The target is a KTSC domain-containing protein.

Target sequence: MAEDVESYQVGWKHDGKYGKVVLFFEGGESHTIDYLSYEDYSAMVDMLRNEKPVWYDENRSLLATYKEPVGEEET

Starting binder sequence: DKEEKIRIDIPKSNLNADEVAKVVEEYLRERGIIISQILLRSERKGRARSVYIIMYNVPMPLEEIAEESAKLLN

This is the structural model for those sequences.
Amino acid sequence: MAEDVESYQVGWKHDGKYGKVVLFFEGGESHTIDYLSYEDYSAMVDMLRNEKPVWYDENRSLLATYKEPVGEEET
Amino acid sequence: DKEEKIRIDIPKSNLNADEVAKVVEEYLRERGIIISQILLRSERKGRARSVYIIMYNVPMPLEEIAEESAKLLN
Repeated sequence: MAEDVESYQVGWKHDGKYGKVVLFFEGGESHTIDYLSYEDYSAMVDMLRNEKPVWYDENRSLLATYKEPVGEEET
Repeated sequence: DKEEKIRIDIPKSNLNADEVAKVVEEYLRERGIIISQILLRSERKGRARSVYIIMYNVPMPLEEIAEESAKLLN
């Protein structure tokens, strides 16, 4: 269920004071998170802009950075 | 209907994102809290470092949730 975010679109609707984030996944699927407060929108956009990789698990409503370690990444 | 938000820093945790989410979900669900979104930032080795939780139906002080969650996660 967790999928890497391949690309994203963001928009702030100033007159309604809501943010919208659309996440695009490798298989061509997308997910929209709408009606975000400015604080929530800003936190989400900050993650998407500054972190890579970013992934989303729709069943948990979880947006996260870095996948689980598969093994030692030290080297 | 009141949306509540907390940020929990877990700088010493060795848990990954899935483990952190599981612990947080269980703690909140036991208390009847509805999770809207979880934003989770990890360092490059996959260890979770910061959790931002958006939730509804919170029957207790946010400070208590933050303290208890931090104990569970660190």

All structures and outcomes here are computed predictions, not measurements, and real binding may differ.

## Candidate 1

Changing binder leucine 40 to isoleucine ranks lower than the starting design, which remains the incumbent. Leu40, on the binder's second strand, rests against target Leu62 and Ala64 and forms backbone hydrogen bonds with target Leu63 and Thr65. Isoleucine branches closer to the backbone and may fit differently in this design, but the candidate has no reliable predicted placement to show how.

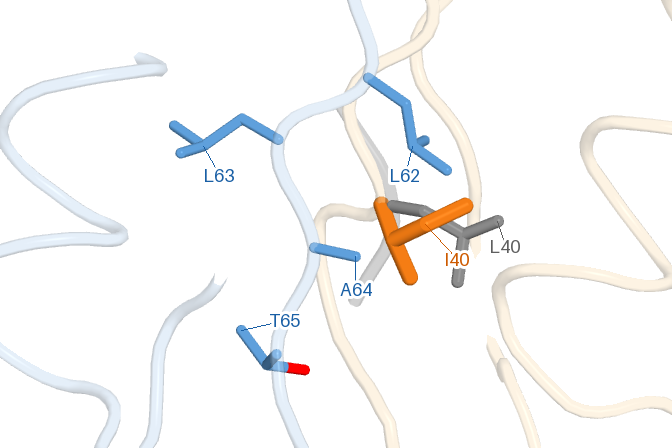
Leucine 40 to isoleucine, overlaid on the incumbent's pose, with the old side chain gray, the new one orange and target Leu62 through Thr65 blue. Throughout, dashed lines are the polar contacts of just the one model drawn; only those that persist from model to model count as bonds in the text.

## Candidate 2

Editing lysine 5 to serine ranks far lower than the incumbent. From the binder's first strand, Lys5 makes a salt bridge with target Asp40 and a hydrogen bond to target Ser37. Short, neutral serine cannot keep the charge pair, which this design may depend on, although the new complex is too uncertain to inspect.

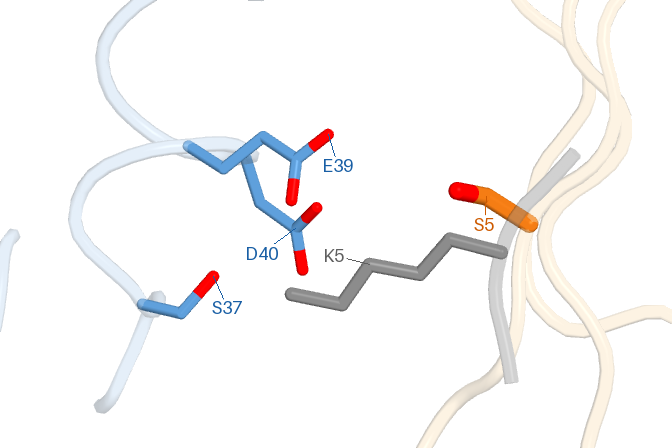
Lysine 5 to serine, overlaid on the incumbent's pose beside target Ser37, Glu39 and Asp40.

## Candidate 3

With the edit of arginine 41 to leucine, the design ranks lower. Arg41, on the binder's second strand, lies against target Met47 and forms salt bridges with target Asp46 and Glu51. No dependable pose emerges, but leucine offers nothing to either carboxylate, a plausible cost.

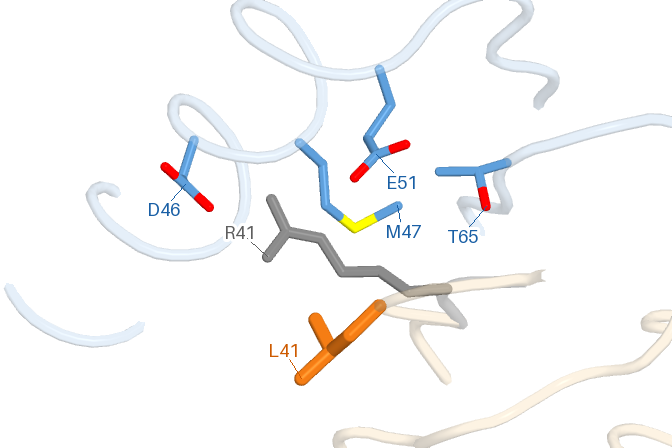
Arginine 41 to leucine, overlaid on the incumbent's pose near target Asp46, Met47 and Glu51.

## Candidate 4

Changing aspartate 18 to glutamate ranks lower. Asp18, in the binder's first helix, forms a salt bridge with target Arg60. Glutamate keeps the charge and adds a methylene, so length may matter here, though the candidate cannot be placed with confidence.

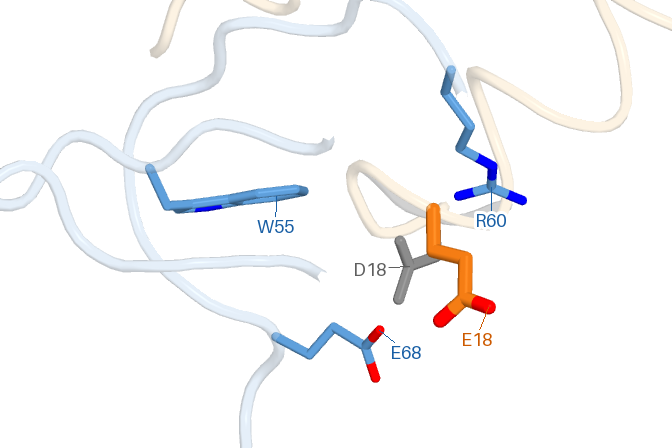
Aspartate 18 to glutamate, overlaid on the incumbent's pose near target Trp55, Arg60 and Glu68.

## Candidate 5

The edit of serine 42 to threonine ranks far lower. Ser42, on the binder's second strand, hydrogen-bonds with target Thr65 and sits against target Tyr66. Threonine retains the hydroxyl, but its extra methyl could crowd this arrangement; the predicted pose is too uncertain to confirm that.

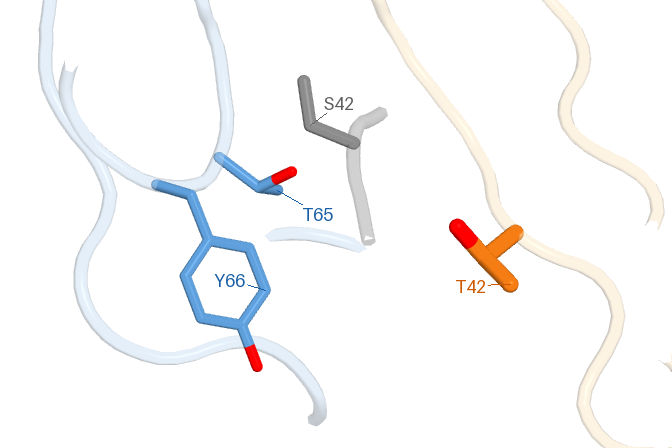
Serine 42 to threonine, overlaid on the incumbent's pose beside target Thr65 and Tyr66.

## Candidate 6

Changing lysine 22 to aspartate ranks higher, and this candidate becomes the incumbent. Lys22, in the binder's first helix, only grazes target Arg60, whose charge it shares. Asp22 forms a salt bridge with that arginine, which binder Asp18 and Glu25 already engage in the starting design. Replacing a like charge with a complementary one probably accounts for the gain.

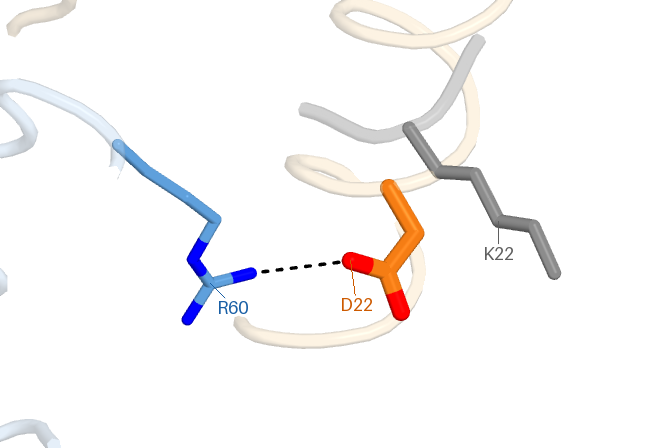
Lysine 22 to aspartate beside target Arg60.

## Candidate 7

Two edits together, glutamine 37 to arginine and isoleucine 38 to glutamate, rank far lower. On the incumbent's second strand, Gln37 contacts target Met44, while Ile38 rests on target Leu62 and pairs through its backbone with target Ser61 and Leu63. A carboxylate would probably suit that leucine poorly, but there is no reliable pose, and the effects of the two edits cannot be separated.

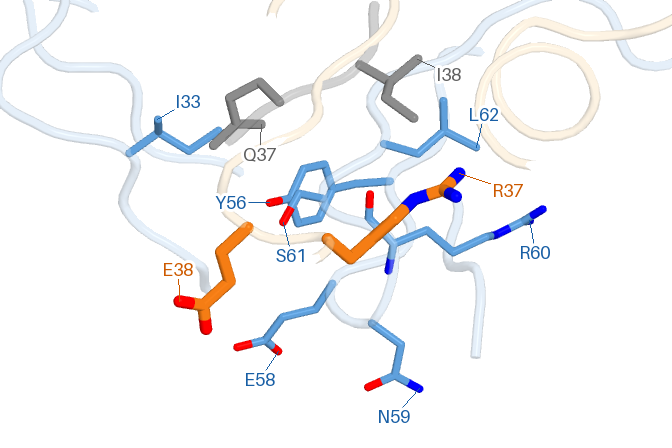
Glutamine 37 to arginine and isoleucine 38 to glutamate, overlaid on the incumbent's pose near target Ile33, Tyr56, Ser61 and Leu62.

## Candidate 8

Editing glutamate 43 to aspartate ranks far higher and is carried forward with Asp22. In a binder loop, Glu43 has no consistent target contact, and Asp43 only brushes target Tyr66. Elsewhere, binder Gln37 trades target Met44 for contact with target Ile33 and a hydrogen bond to target Tyr56. Binder Lys5 gains contact with target Glu39 and loses its hydrogen bond to target Ser37. The edited residue's own contacts do not explain so large a gain; the shorter side chain may favor a loop shape that seats the adjoining strand better.

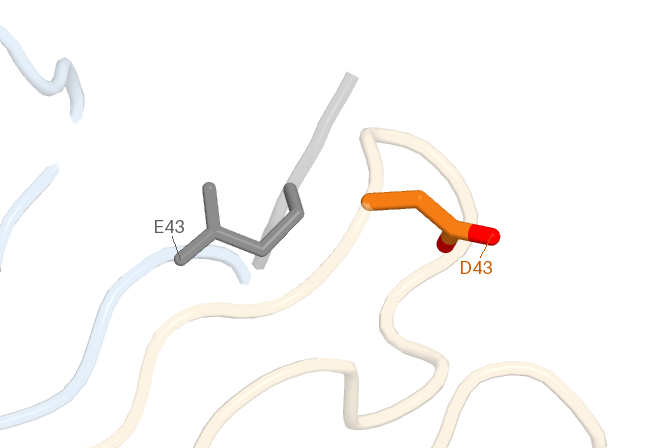
Glutamate 43 to aspartate, with the old binder overlaid on the new pose.

## Candidate 9

The edit of isoleucine 38 to serine ranks far lower than the new incumbent. Binder Ser38 keeps the backbone bonds to target Ser61 and Leu63 and still touches target Leu62. However, binder Leu40 loses contact with that leucine, and binder Gln37 loses target Ile33 and Tyr56. Backbone pairing alone appears insufficient, probably because small, polar serine covers the hydrophobic surface poorly.

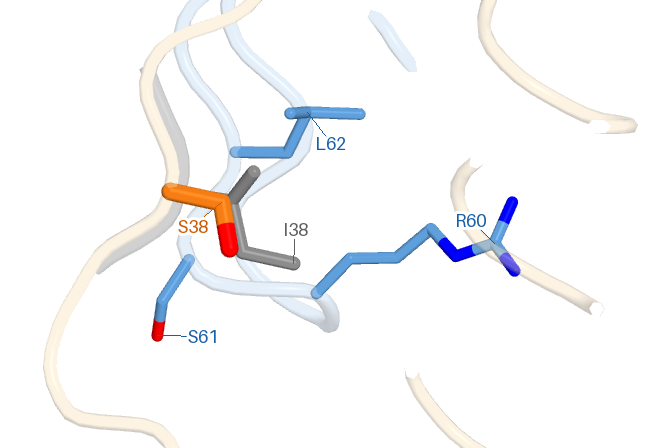
Isoleucine 38 to serine beside target Arg60, Ser61 and Leu62.

## Candidate 10

Combining glutamate 3 to lysine with alanine 21 to leucine ranks far lower. In a binder loop, Glu3 lies near the like-charged target Asp40, whereas Lys3 makes glancing contact with target Asp34 and Tyr35. In the binder's first helix, Leu21 settles against target Arg60 and Leu62, which Ala21 hardly reaches. Both changes look helpful locally, so the contacts do not explain the drop, and neither edit can be singled out.

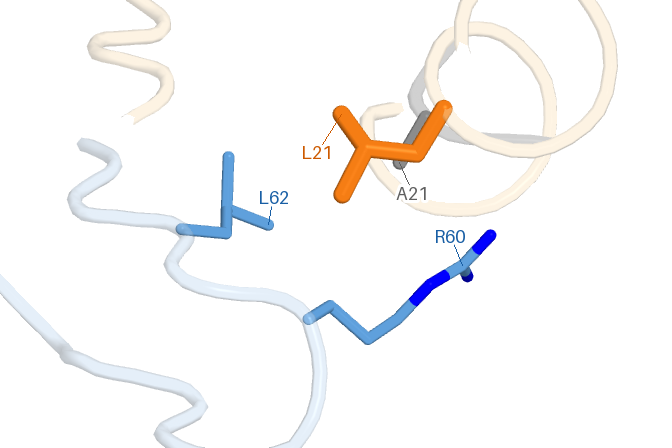
Alanine 21 to leucine beside target Arg60 and Leu62.

## Candidate 11

Changing leucine 40 to tyrosine ranks far lower. The binder adopts a different pose, in which Tyr40 touches target Thr32 and pairs with its backbone, replacing Leu40's contacts along target Leu62 through Thr65. The aromatic ring is probably too bulky for the original site.

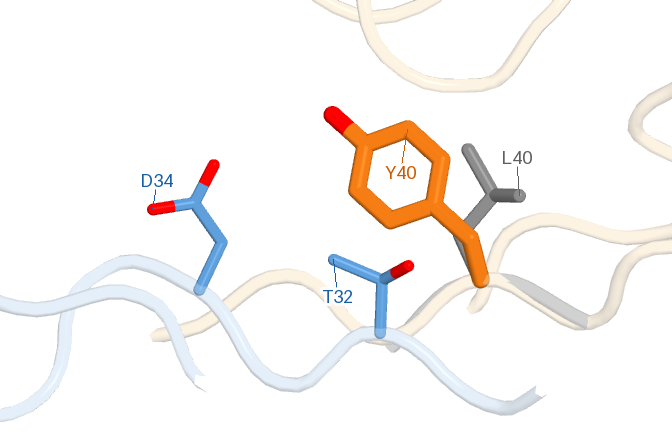
Leucine 40 to tyrosine near target Thr32 and Asp34, with the old binder overlaid on the new pose.

## Candidate 12

When leucine 40 to tyrosine is paired with arginine 41 to lysine, the design again ranks far lower than the incumbent. The pose also changes, with binder Tyr40 at target Thr32. Binder Arg41 has a salt bridge with target Asp46 and contact with target Met47; Lys41 instead forms a salt bridge with target Glu58 and touches target His31. Tyrosine alone produces such a shift, so lysine's contribution is unclear.

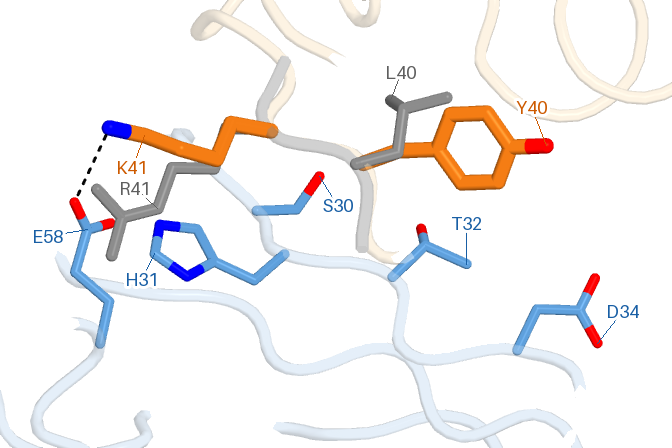
Leucine 40 to tyrosine and arginine 41 to lysine near target His31, Thr32 and Glu58, with the old binder overlaid on the new pose.

## Candidate 13

Editing isoleucine 38 to leucine ranks lower. Binder Leu38 preserves the backbone pairing and the contact with target Leu62, but binder Leu40 no longer reaches that residue. New contacts from binder Lys5 to target Ser37 and from binder Arg41 to target Asp46 do not make up the difference. The penalty is smaller than with serine, suggesting that both hydrophobic bulk and isoleucine's strand-favoring branched shape matter.

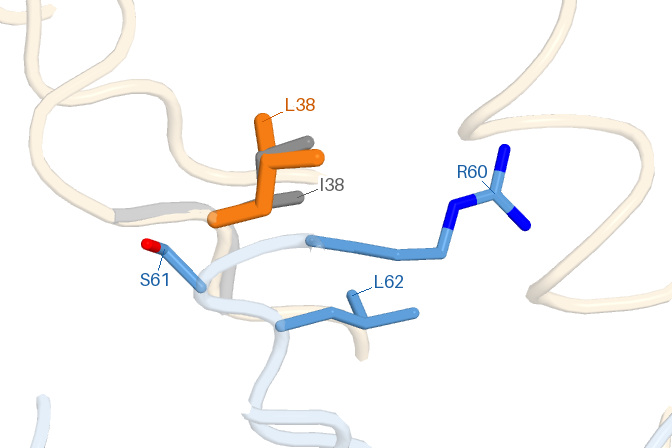
Isoleucine 38 to leucine beside target Arg60, Ser61 and Leu62.

## Candidate 14

With aspartate 43 to isoleucine, the design ranks far lower. This binder loop position exchanges a faint contact with target Tyr66 for one with target Val70. Among other shifts, binder Gln37 loses its hydrogen bond to target Tyr56 and returns to target Met44, while binder Leu40 loses target Leu62. Aspartate outranks both glutamate and isoleucine, which points toward an effect on loop shape beyond charge alone.

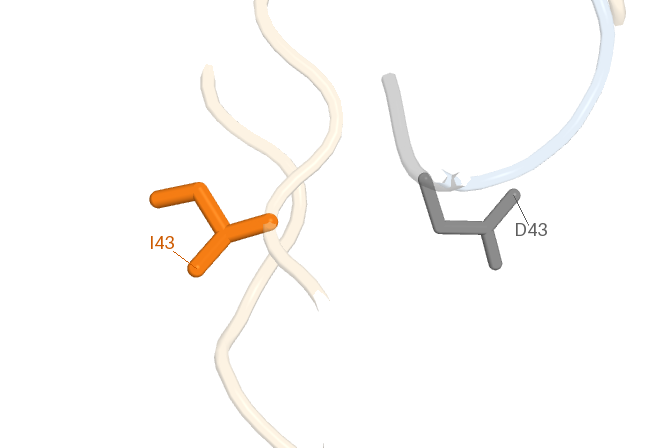
Aspartate 43 to isoleucine, with the old binder overlaid on the new pose.

## Candidate 15

The pair glutamate 25 to aspartate and arginine 44 to isoleucine ranks far lower. In the binder's first helix, Glu25 forms a salt bridge with target Arg60, whereas the shorter Asp25 has no lasting target contact. In the binder loop, Ile44 lies against target Tyr66 as Arg44 does. Binder Gln37 also loses its hydrogen bond to target Tyr56. The missing salt bridge is a plausible cost, but neither edit is tested alone.

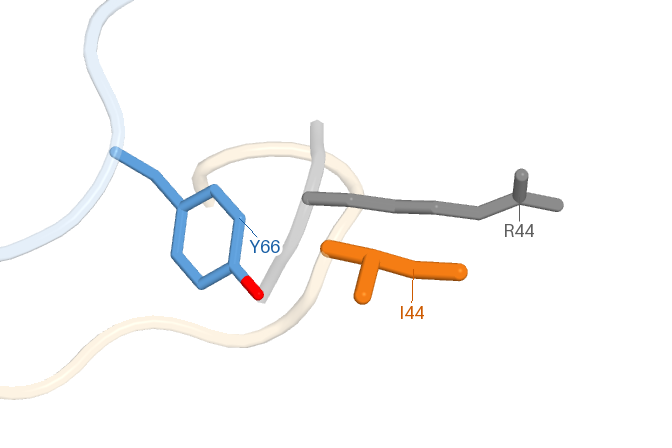
Arginine 44 to isoleucine beside target Tyr66.

## Candidate 16

Changing aspartate 22 to tyrosine ranks far lower. Binder Tyr22 only skims target Arg60, with no salt bridge, and binder Arg44 loses contact with target Tyr66. Since aspartate outranks both lysine and tyrosine here, negative charge is the likely advantage.

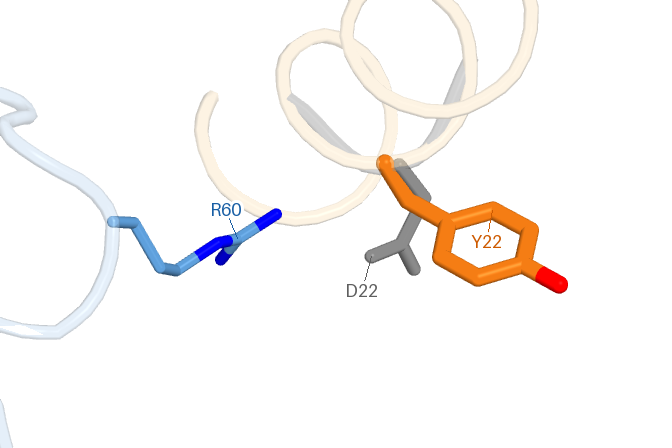
Aspartate 22 to tyrosine beside target Arg60.

## Candidate 17

Together, lysine 5 to serine and leucine 40 to isoleucine rank higher, and both edits are kept. Binder Ser5 hydrogen-bonds to target Asp40, replacing lysine's salt bridge there and its contact with target Glu39. Binder Ile40 retains the backbone pairing and the contact with target Leu62, but loses target Ala64. These contacts do not readily explain the gain. Each edit alone ranks below the starting design, so the reversal may reflect their combination, the presence of binder Asp22 and Asp43, or both.

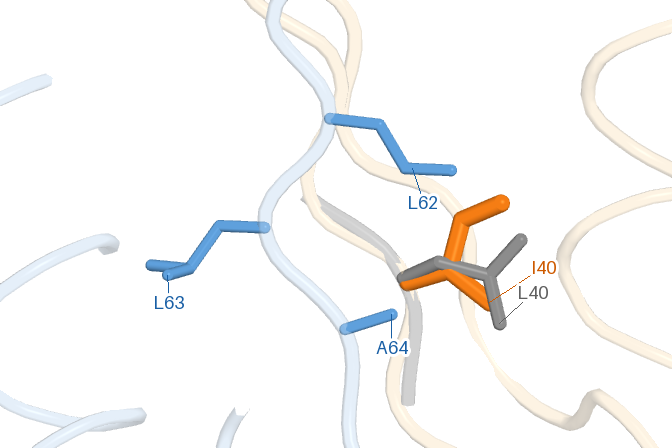
Leucine 40 to isoleucine beside target Leu62, Leu63 and Ala64.

## What the predictions favor

Candidate 17 is the best design overall and ranks far higher than the start. It carries lysine 5 to serine, lysine 22 to aspartate, leucine 40 to isoleucine and glutamate 43 to aspartate, and its interface is predicted with confidence.

Final binder sequence: DKEESIRIDIPKSNLNADEVADVVEEYLRERGIIISQILIRSDRKGRARSVYIIMYNVPMPLEEIAEESAKLLN

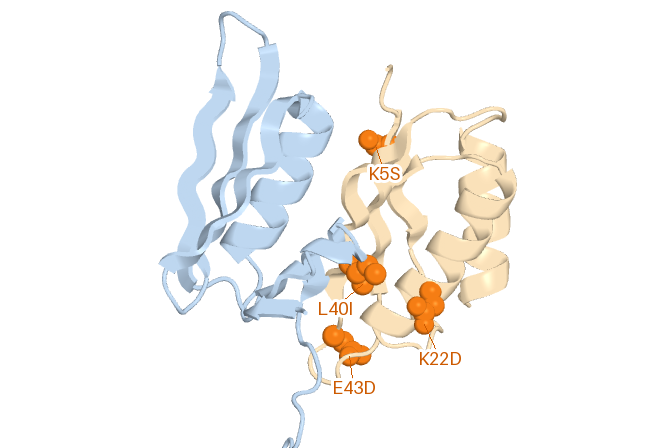
The final complex, with the target pale blue, the binder pale orange and side chains that differ from the start as orange spheres.

The predictions favor a binder strand that pairs with target Ser61 through Thr65 and covers the neighboring surface with aliphatic side chains. Binder position 38 prefers isoleucine to leucine, and strongly to serine. Position 40 takes leucine or isoleucine depending on the rest of the design. Between them, binder Leu39, which is never varied, contacts target Ala43, Met44 and Leu63.

Around this strand, the preferred chemistry is polar and complementary. Binder Asp18, Asp22 and Glu25 surround target Arg60, and binder Arg41 meets target Asp46 and Glu51. Binder Ser42 hydrogen-bonds with target Thr65, as do binder Ser5 and Tyr52 with target Asp40. Aspartate is strongly favored at binder position 43 despite scant direct contact.

The rankings argue against tyrosine at binder position 40, a small polar residue at 38, and loss of the negative charge at 22 or the positive charge at 41. Even conservative edits at 18 and 42 rank lower in the starting design, though positions 5 and 40 show that such preferences can reverse as the surrounding sequence changes.